Side-chain swaps in a minibinder against YqeC

The surface this binder covers is a patch of helix, strand and loop on YqeC, a putative selenium-dependent hydroxylase accessory protein from Clostridia. The target sequence may represent one domain of the protein, and the minibinder has 77 residues. All structures and binding outcomes here come from computational prediction, not from measurement.

Target sequence: MKESGYFLDLLKLDIEKYPVIAVVGGGGKTSLIYRLNEELQVLGKKVIISTTTHMAFDPMLPRIGSDELDKLPKMLENHGFAAVADIEEASGKMCSIEAGKLQKLASLCDVMLIEADGAKHKPLKVPADWEPVIPEFADIVVSVIGLDCLGKPICETSHRAEYTSAFLKKNLDAPVTAEDIEKIATSVHGLYKNVDHKIYRVYLNKADVLSDPAPAEHIVEDLAKQGTVAAYGSLREAEKL

Starting binder: MKRDYSREEIARFVRDLAAIFRYGKGTEAQEKRVAKFLEENGEDSSELFKNRKSERVKKYLRYFAVAREAAIAAARR

The two are predicted to dock like this:
Amino acid sequence: MKESGYFLDLLKLDIEKYPVIAVVGGGGKTSLIYRLNEELQVLGKKVIISTTTHMAFDPMLPRIGSDELDKLPKMLENHGFAAVADIEEASGKMCSIEAGKLQKLASLCDVMLIEADGAKHKPLKVPADWEPVIPEFADIVVSVIGLDCLGKPICETSHRAEYTSAFLKKNLDAPVTAEDIEKIATSVHGLYKNVDHKIYRVYLNKADVLSDPAPAEHIVEDLAKQGTVAAYGSLREAEKL
Amino acid sequence: MKRDYSREEIARFVRDLAAIFRYGKGTEAQEKRVAKFLEENGEDSSELFKNRKSERVKKYLRYFAVAREAAIAAARR
């Protein structure tokens, strides 16, 4: 099995042409960002990781804040990647820097990976009015949906479940279906919100929870028939080798 | 030792290294591959598993730099 560039190929991410990638949705955004960075490092690329919201602080990730940007070129030369984010003192979490500053840094890296909303660890979401915060300069939006939501109640699986209930016109205790995932993934009132003219990809994570891959395959096929590039997999299983 | 590494060899090392540092150990095969890769590139692998928390990030980044140098060399070929 090919390990080099596996998720870059799976999601059809042409980083030479489209180097700024925003990641939205739920069910593994941060894990996808870290895996893509690993694959990009194997390709010898210089990568900036950032967020427009809040992102957990990771001590394994070399970081600079908005007051240290002059150090970024050396960090990228030495490590190949860096987080560019401030620290919110009260929470200890990484938080956004000013978007104009971040945009200017794109010339210093080969690829920029941006976590562009929060999901409070839920596999599914329909965005609120203020969400997502996709940078205008992003080239690609990748929506992540955790397949562990399939067949389970909306109230257990969706961040801000009342928004999802209203969107689907289904009770909070109703199970999430494959069709529901497809509607959320493609609607301008769902995860397609604020994608505009950007390249769009859907990644269905946590396929390892399914005893049978057929539901995931059907979702990907249905999305493809609608013109949406999608794939399924398991970031957790991809780590086991 | 400065042999040419394939992209697949480099990817395996990156994955194995991450697993060792995430879990504090790897499988016997992972540990042997990481140690061999490091030694071929002039790094002493004897300290690989002596990971004090205060030193884990610096050690990880030092070993990861070996993979990055190999990746840069591969990109030039």

The binder faces the target mainly with helices 1 and 4. Each mutant carries one swap in the binder and is compared with the working design, the best so far, which is initially the starting binder.

Problem. What does V57P, in helix 4, do to the starting binder?

Solution. Predicted binding is improved, and V57P is carried forward. Proline rests against target Pro59 and Met60, just as valine does. Elsewhere, binder Arg15 switches its salt bridge from target Glu38 to Glu3. Proline's compact, rigid ring may suit this nonpolar loop, although the unchanged partners leave the cause uncertain.

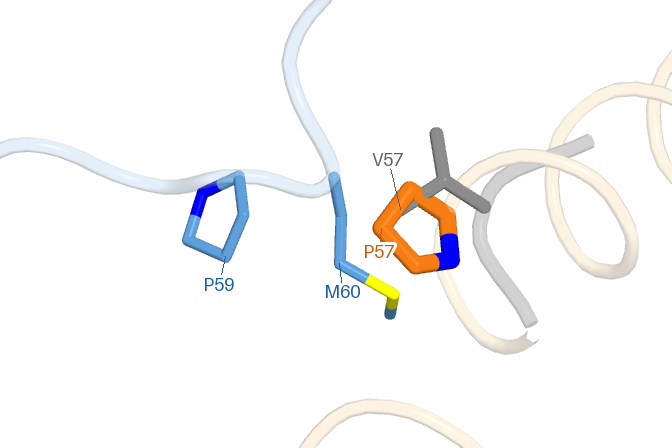
V57P beside target Pro59 and Met60, with the old side chain gray, the new one orange and target residues blue. Only one of the repeated predictions is pictured each time, with dashes for its possible hydrogen bonds; only those that persist from model to model count as bonds in the text.

Problem. How does R15N, in helix 1, compare with the working design?

Solution. The modelled interface deteriorates sharply. Arg15 forms a salt bridge with target Glu3 and a hydrogen bond to the Ala238 backbone, while lying against the like-charged Arg35. Asparagine instead touches target Glu239 and bonds to its backbone. Binder Glu8 also loses its backbone hydrogen bonds to target Glu3 and Ser4. Arginine's reach and charge apparently outweigh any repulsion from Arg35.

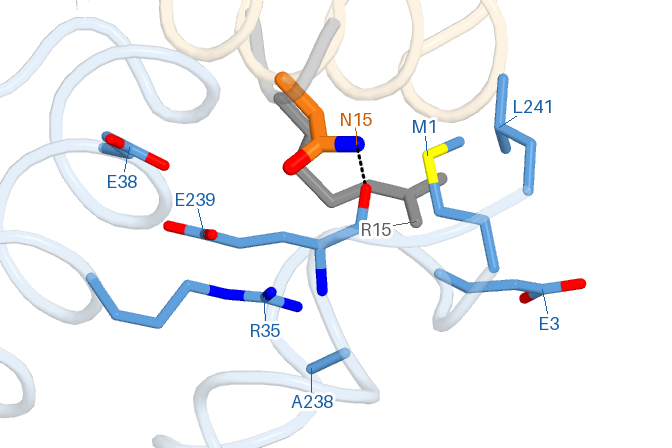
R15N with target Glu3, Arg35, Ala238 and Glu239.

Problem. What follows from A71M in helix 4?

Solution. Predicted binding is greatly reduced. Ala71 sits against target Val42, and methionine reaches Gln41 as well. However, binder Ile10 loses Val42 and binder Arg68 no longer lies against target Gly80. The longer side chain may push its neighbors off the surface.

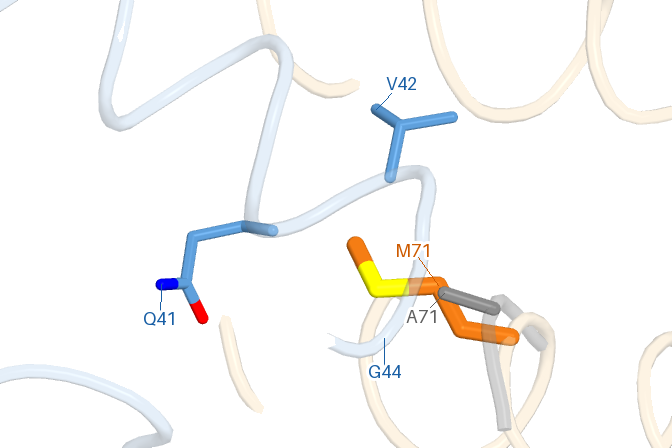
A71M with target Gln41, Val42 and Gly44.

Problem. Helix 4 receives L61Y. How does this mutant fare?

Solution. The swap is computed to be strongly unfavorable. Binder Leu61 nestles against target Pro62 and His79. Tyrosine keeps these partners and adds hydrogen bonds to the target backbone at Pro59, Met60 and Leu61. Meanwhile, binder Arg7 loses target Val42, and binder Arg22 trades its salt bridge with Asp58 for one with Glu239. Fitting the larger ring may shift the whole binder, so added local bonds need not help.

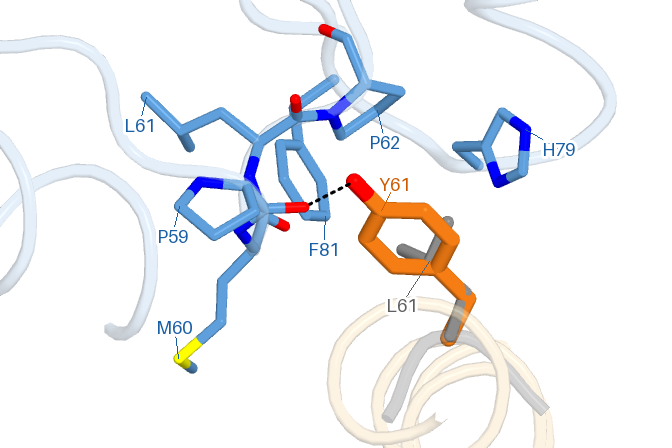
L61Y with target Pro59, Met60, Leu61, Pro62 and His79.

Problem. What is the effect of R7I, near the start of helix 1?

Solution. Predicted binding is reduced by a wide margin. Arg7 lies along target Val42 and Leu43, whereas isoleucine only grazes Ser4 and Val42. The bridge from binder Arg22 to target Asp58 also disappears. Arginine's long hydrocarbon stem probably reaches nonpolar surface that the shorter, branched isoleucine cannot.

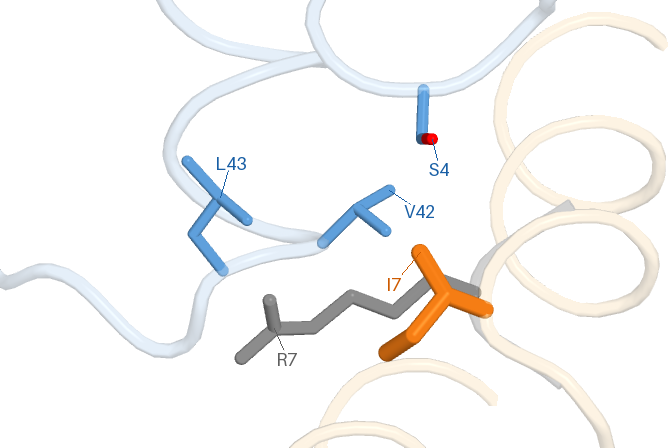
R7I with target Ser4, Val42 and Leu43.

Problem. How does the working design respond to A71G?

Solution. The swap is computed to be highly unfavorable. The mutant has no reliable placement on the target, so its contacts cannot be read. Glycine removes the methyl group that meets target Val42 and also tends to loosen helices. Either effect could contribute.

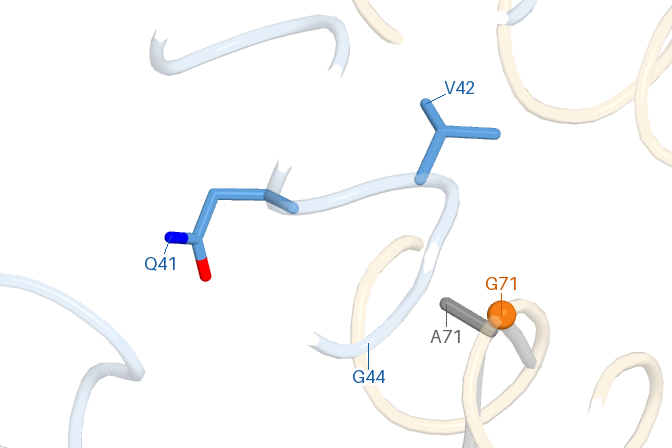
A71G with target Gln41, Val42 and Gly44.

Problem. What happens with A11K in helix 1?

Solution. Predicted binding is reduced. Ala11 fits against target Glu3, Ser4 and Val42, but lysine retains only Val42. Nearby, binder Glu8 loses contact with target Lys2 and Glu3. The long side chain seems to displace the target's N-terminal segment, and no salt bridge with Glu3 appears in return.

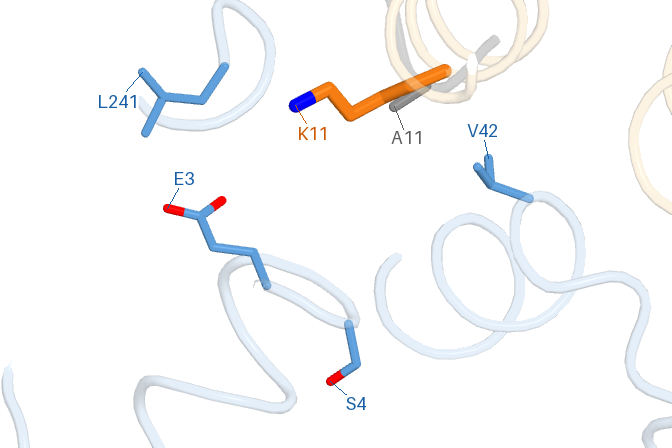
A11K with target Glu3, Ser4, Val42 and Leu241.

Problem. Where does A71L stand against the working design?

Solution. The modelled interface deteriorates severely, and no dependable bound arrangement emerges. Leucine is nonpolar and forms helices readily, so its bulk is the likelier difficulty. Together with methionine and glycine, it suggests that the space beside target Val42 needs filling but is shallow.

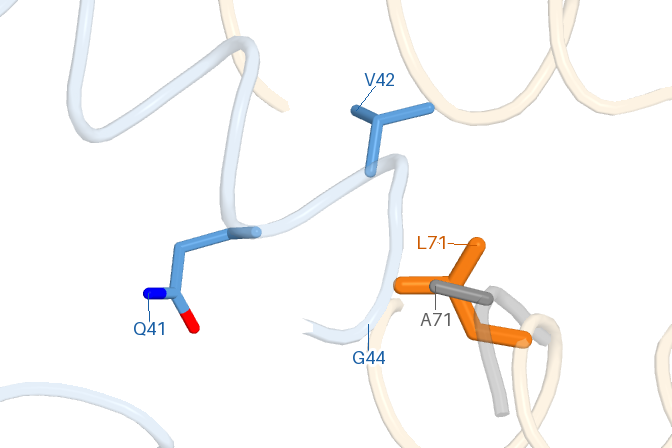
A71L with target Gln41, Val42 and Gly44.

Problem. What does A11D do in helix 1?

Solution. Predicted binding is drastically reduced, and the binder's position becomes too uncertain to assign contacts. In alanine's place, aspartate would put a negative charge between target Glu3 and the nonpolar Val42. Both charge and added size are plausible causes.

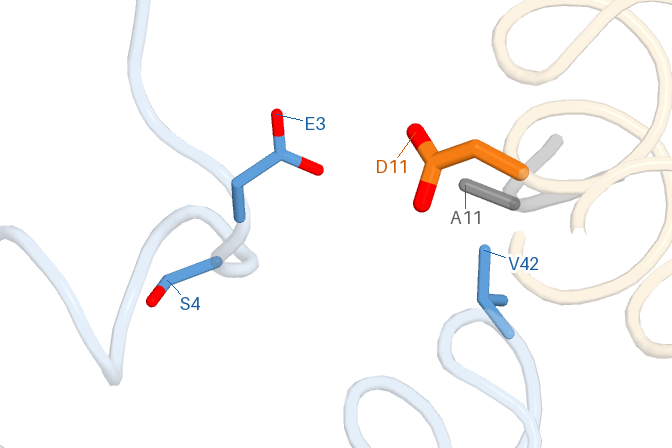
A11D with target Glu3, Ser4 and Val42.

Problem. And what is the outcome of A11V?

Solution. This swap is computed to be very unfavorable, again without a trustworthy docked structure. Valine is uncharged, so charge cannot explain every loss here. The gap among target Glu3, Ser4 and Val42 probably fits little more than a methyl group. Flexible lysine may cost less because it can bend away, while valine and aspartate carry their bulk near the backbone.

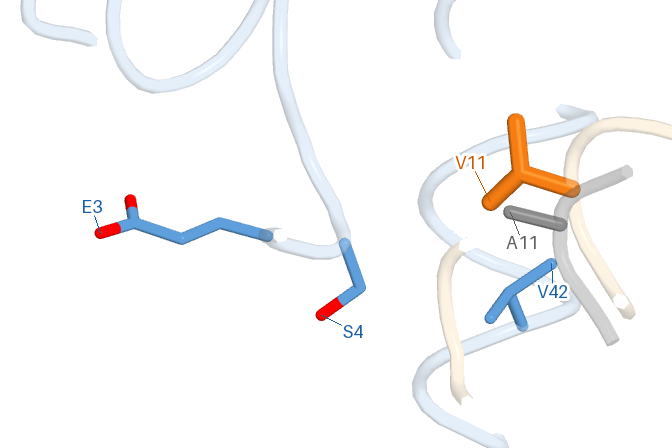
A11V with target Glu3, Ser4 and Val42.

Problem. How does F64M, in helix 4, affect the complex?

Solution. The modelled interface improves, and the working design becomes V57P/F64M. Phe64 contacts target Gln41 and Phe81. Methionine keeps Gln41, while binder Leu61 takes over the contact with Phe81. Farther away, binder Glu8 loses target Lys2. A slimmer, more flexible side chain may let helix 4 settle more comfortably against the target.

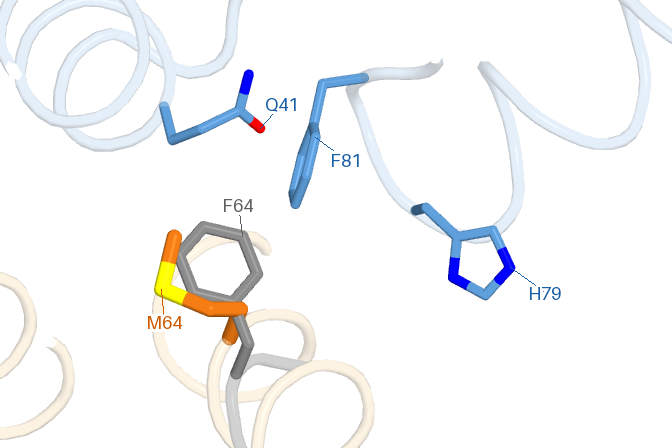
F64M with target Gln41, His79 and Phe81.

Problem. What comes of A29W in helix 2?

Solution. Predicted binding is essentially unchanged, and the swap is not kept. Neither alanine nor tryptophan makes lasting contact with the target, although binder Glu8 regains target Lys2. The large ring probably has room because it lies outside the interface.

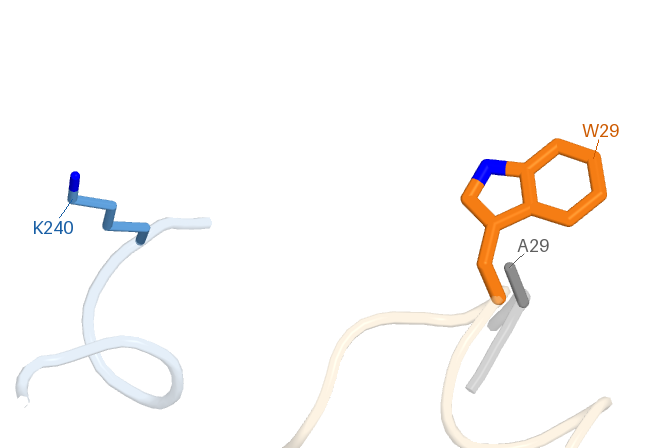
A29W with target Lys240.

Problem. How does A71V fare in the V57P/F64M design?

Solution. The swap is computed to be about neutral, so alanine stays. Valine preserves the contact with target Val42, though binder Arg68 loses Gly80 and its hydrogen bond to the target's Lys45 backbone. A short nonpolar group seems to fit where longer ones do not. Methionine, leucine and glycine were tested before F64M, however, so the comparison is imperfect.

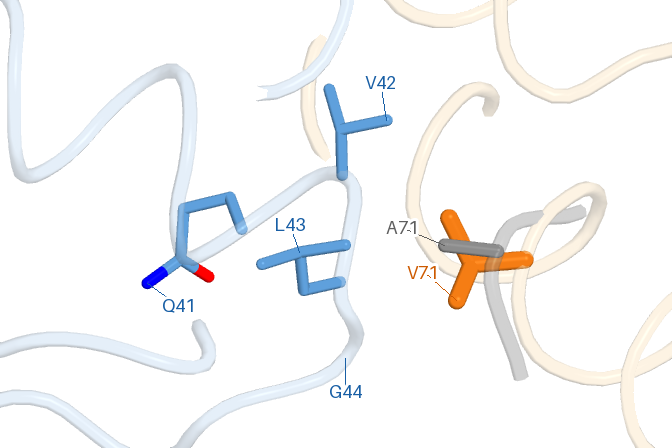
A71V with target Gln41, Val42, Leu43 and Gly44.

Problem. What does R7I do with Met64 in place?

Solution. Predicted binding is reduced. Arg7 here leans on target Leu43, while isoleucine again just brushes Ser4 and Val42. Binder Arg22 leaves target Tyr34 and Asp58 for salt bridges with Glu38 and Glu239, and binder Tyr23 gains a hydrogen bond to Glu239. These bonds do not make up the loss, and in both backgrounds reaching Leu43 appears to matter.

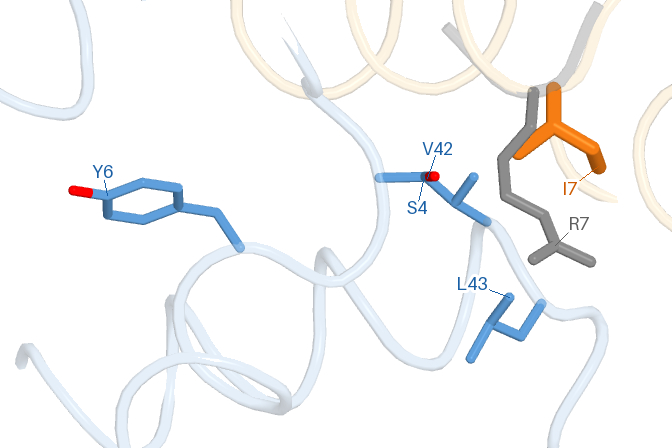
R7I with target Ser4, Tyr6, Val42 and Leu43.

Problem. What is the result of E69Q in helix 4?

Solution. Predicted binding is about unchanged, and Glu69 remains. Neither glutamate nor glutamine engages the target consistently, which probably explains why the charge matters little. Neighboring Arg68 loses its bond to the target's Lys45 backbone at no evident cost.

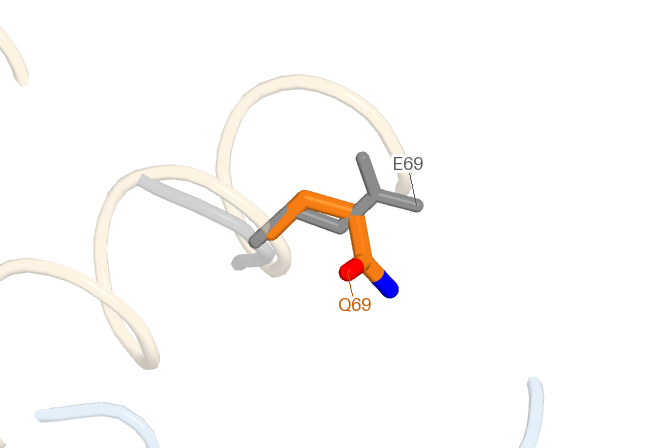
E69Q, with no target residue close enough to be drawn.

Problem. How does A18F, in helix 1, turn out?

Solution. The modelled interface deteriorates substantially. Ala18 only skims target Glu38, and phenylalanine makes similarly faint contact with Glu38 and Glu239. Binder Tyr23 gains a hydrogen bond to Glu239. These contacts do not explain so large a loss, though a bulky nonpolar ring may be ill suited to acidic surroundings.

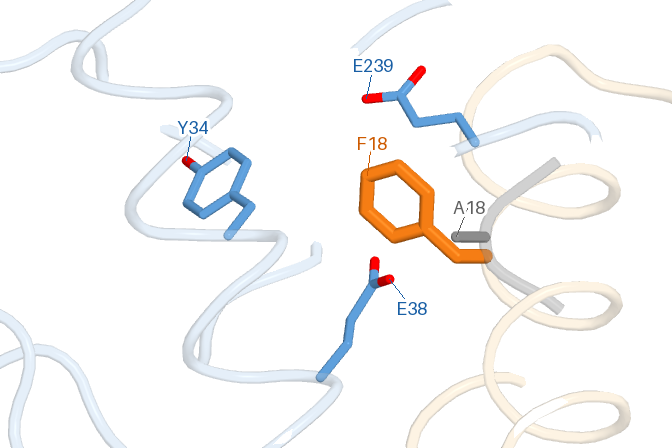
A18F with target Tyr34, Glu38 and Glu239.

Problem. What does Q30D change in helix 2?

Solution. The swap is computed to be roughly neutral and is not adopted. Gln30 hydrogen-bonds to the backbone of target Glu239, whereas aspartate finds no stable partner. Binder Arg68 also loses its bond to target Lys45. However, binder Lys25 gains a salt bridge with Glu239 and binder Arg12 bonds to the Lys240 backbone, so polar contacts at this edge appear replaceable.

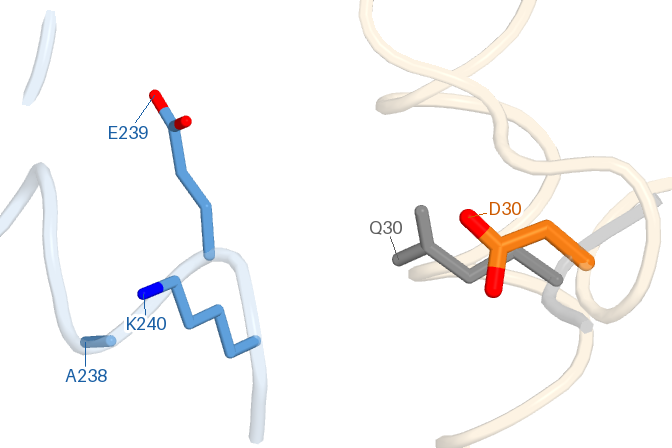
Q30D with target Ala238, Glu239 and Lys240.

Problem. How does A18P compare with the working design?

Solution. Predicted binding is reduced. Like alanine, proline makes only glancing contact with target Glu38, and the bond from binder Tyr23 to Glu239 appears again. The contacts offer little explanation. Proline lacks a backbone amide hydrogen and may distort helix 1 here, even though it is favorable at binder position 57.

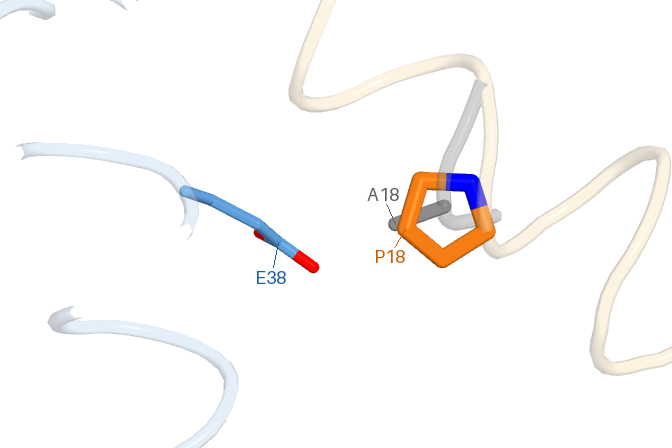
A18P with target Glu38.

The best design overall is V57P/F64M. Its predicted binding is greatly improved over the starting binder, and its interface is modelled with confidence.

Final binder: MKRDYSREEIARFVRDLAAIFRYGKGTEAQEKRVAKFLEENGEDSSELFKNRKSERPKKYLRYMAVAREAAIAAARR

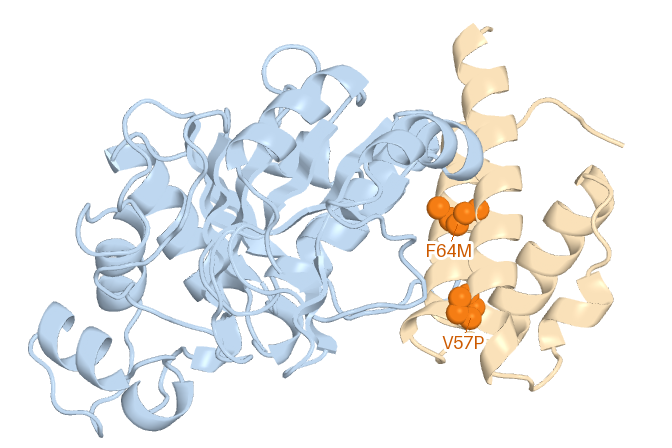
The final complex, with the target pale blue, the binder pale orange and the side chains that differ from the start as orange spheres.

On this target, the predictions favor a close nonpolar fit around Val42, which is surrounded by binder Ile10, Ala11, Val14 and Ala71. Binder position 11 does best with alanine, and position 71 with alanine or valine. Long-reaching arginine is preferred over isoleucine at position 7, beside target Leu43, and over asparagine at position 15, near the target's acidic Glu3 and Glu239.

Along helix 4, the predictions favor Pro57 against target Pro59 and Met60, Leu61 against target Pro62, His79 and Phe81, and flexible Met64 against target Gln41. Binder Tyr60, Arg22 and Arg68 also contact the target, but were not themselves swapped. Binder positions 29, 30 and 69 accept the swaps tried without predicted gain.

The changes computed to be unfavorable, and so best avoided, are larger side chains at binder position 11, glycine or long side chains at 71, tyrosine at 61, phenylalanine or proline at 18, and the shorter replacements for Arg7 and Arg15. Throughout, the models appear to reward a good fit more than extra hydrogen bonds.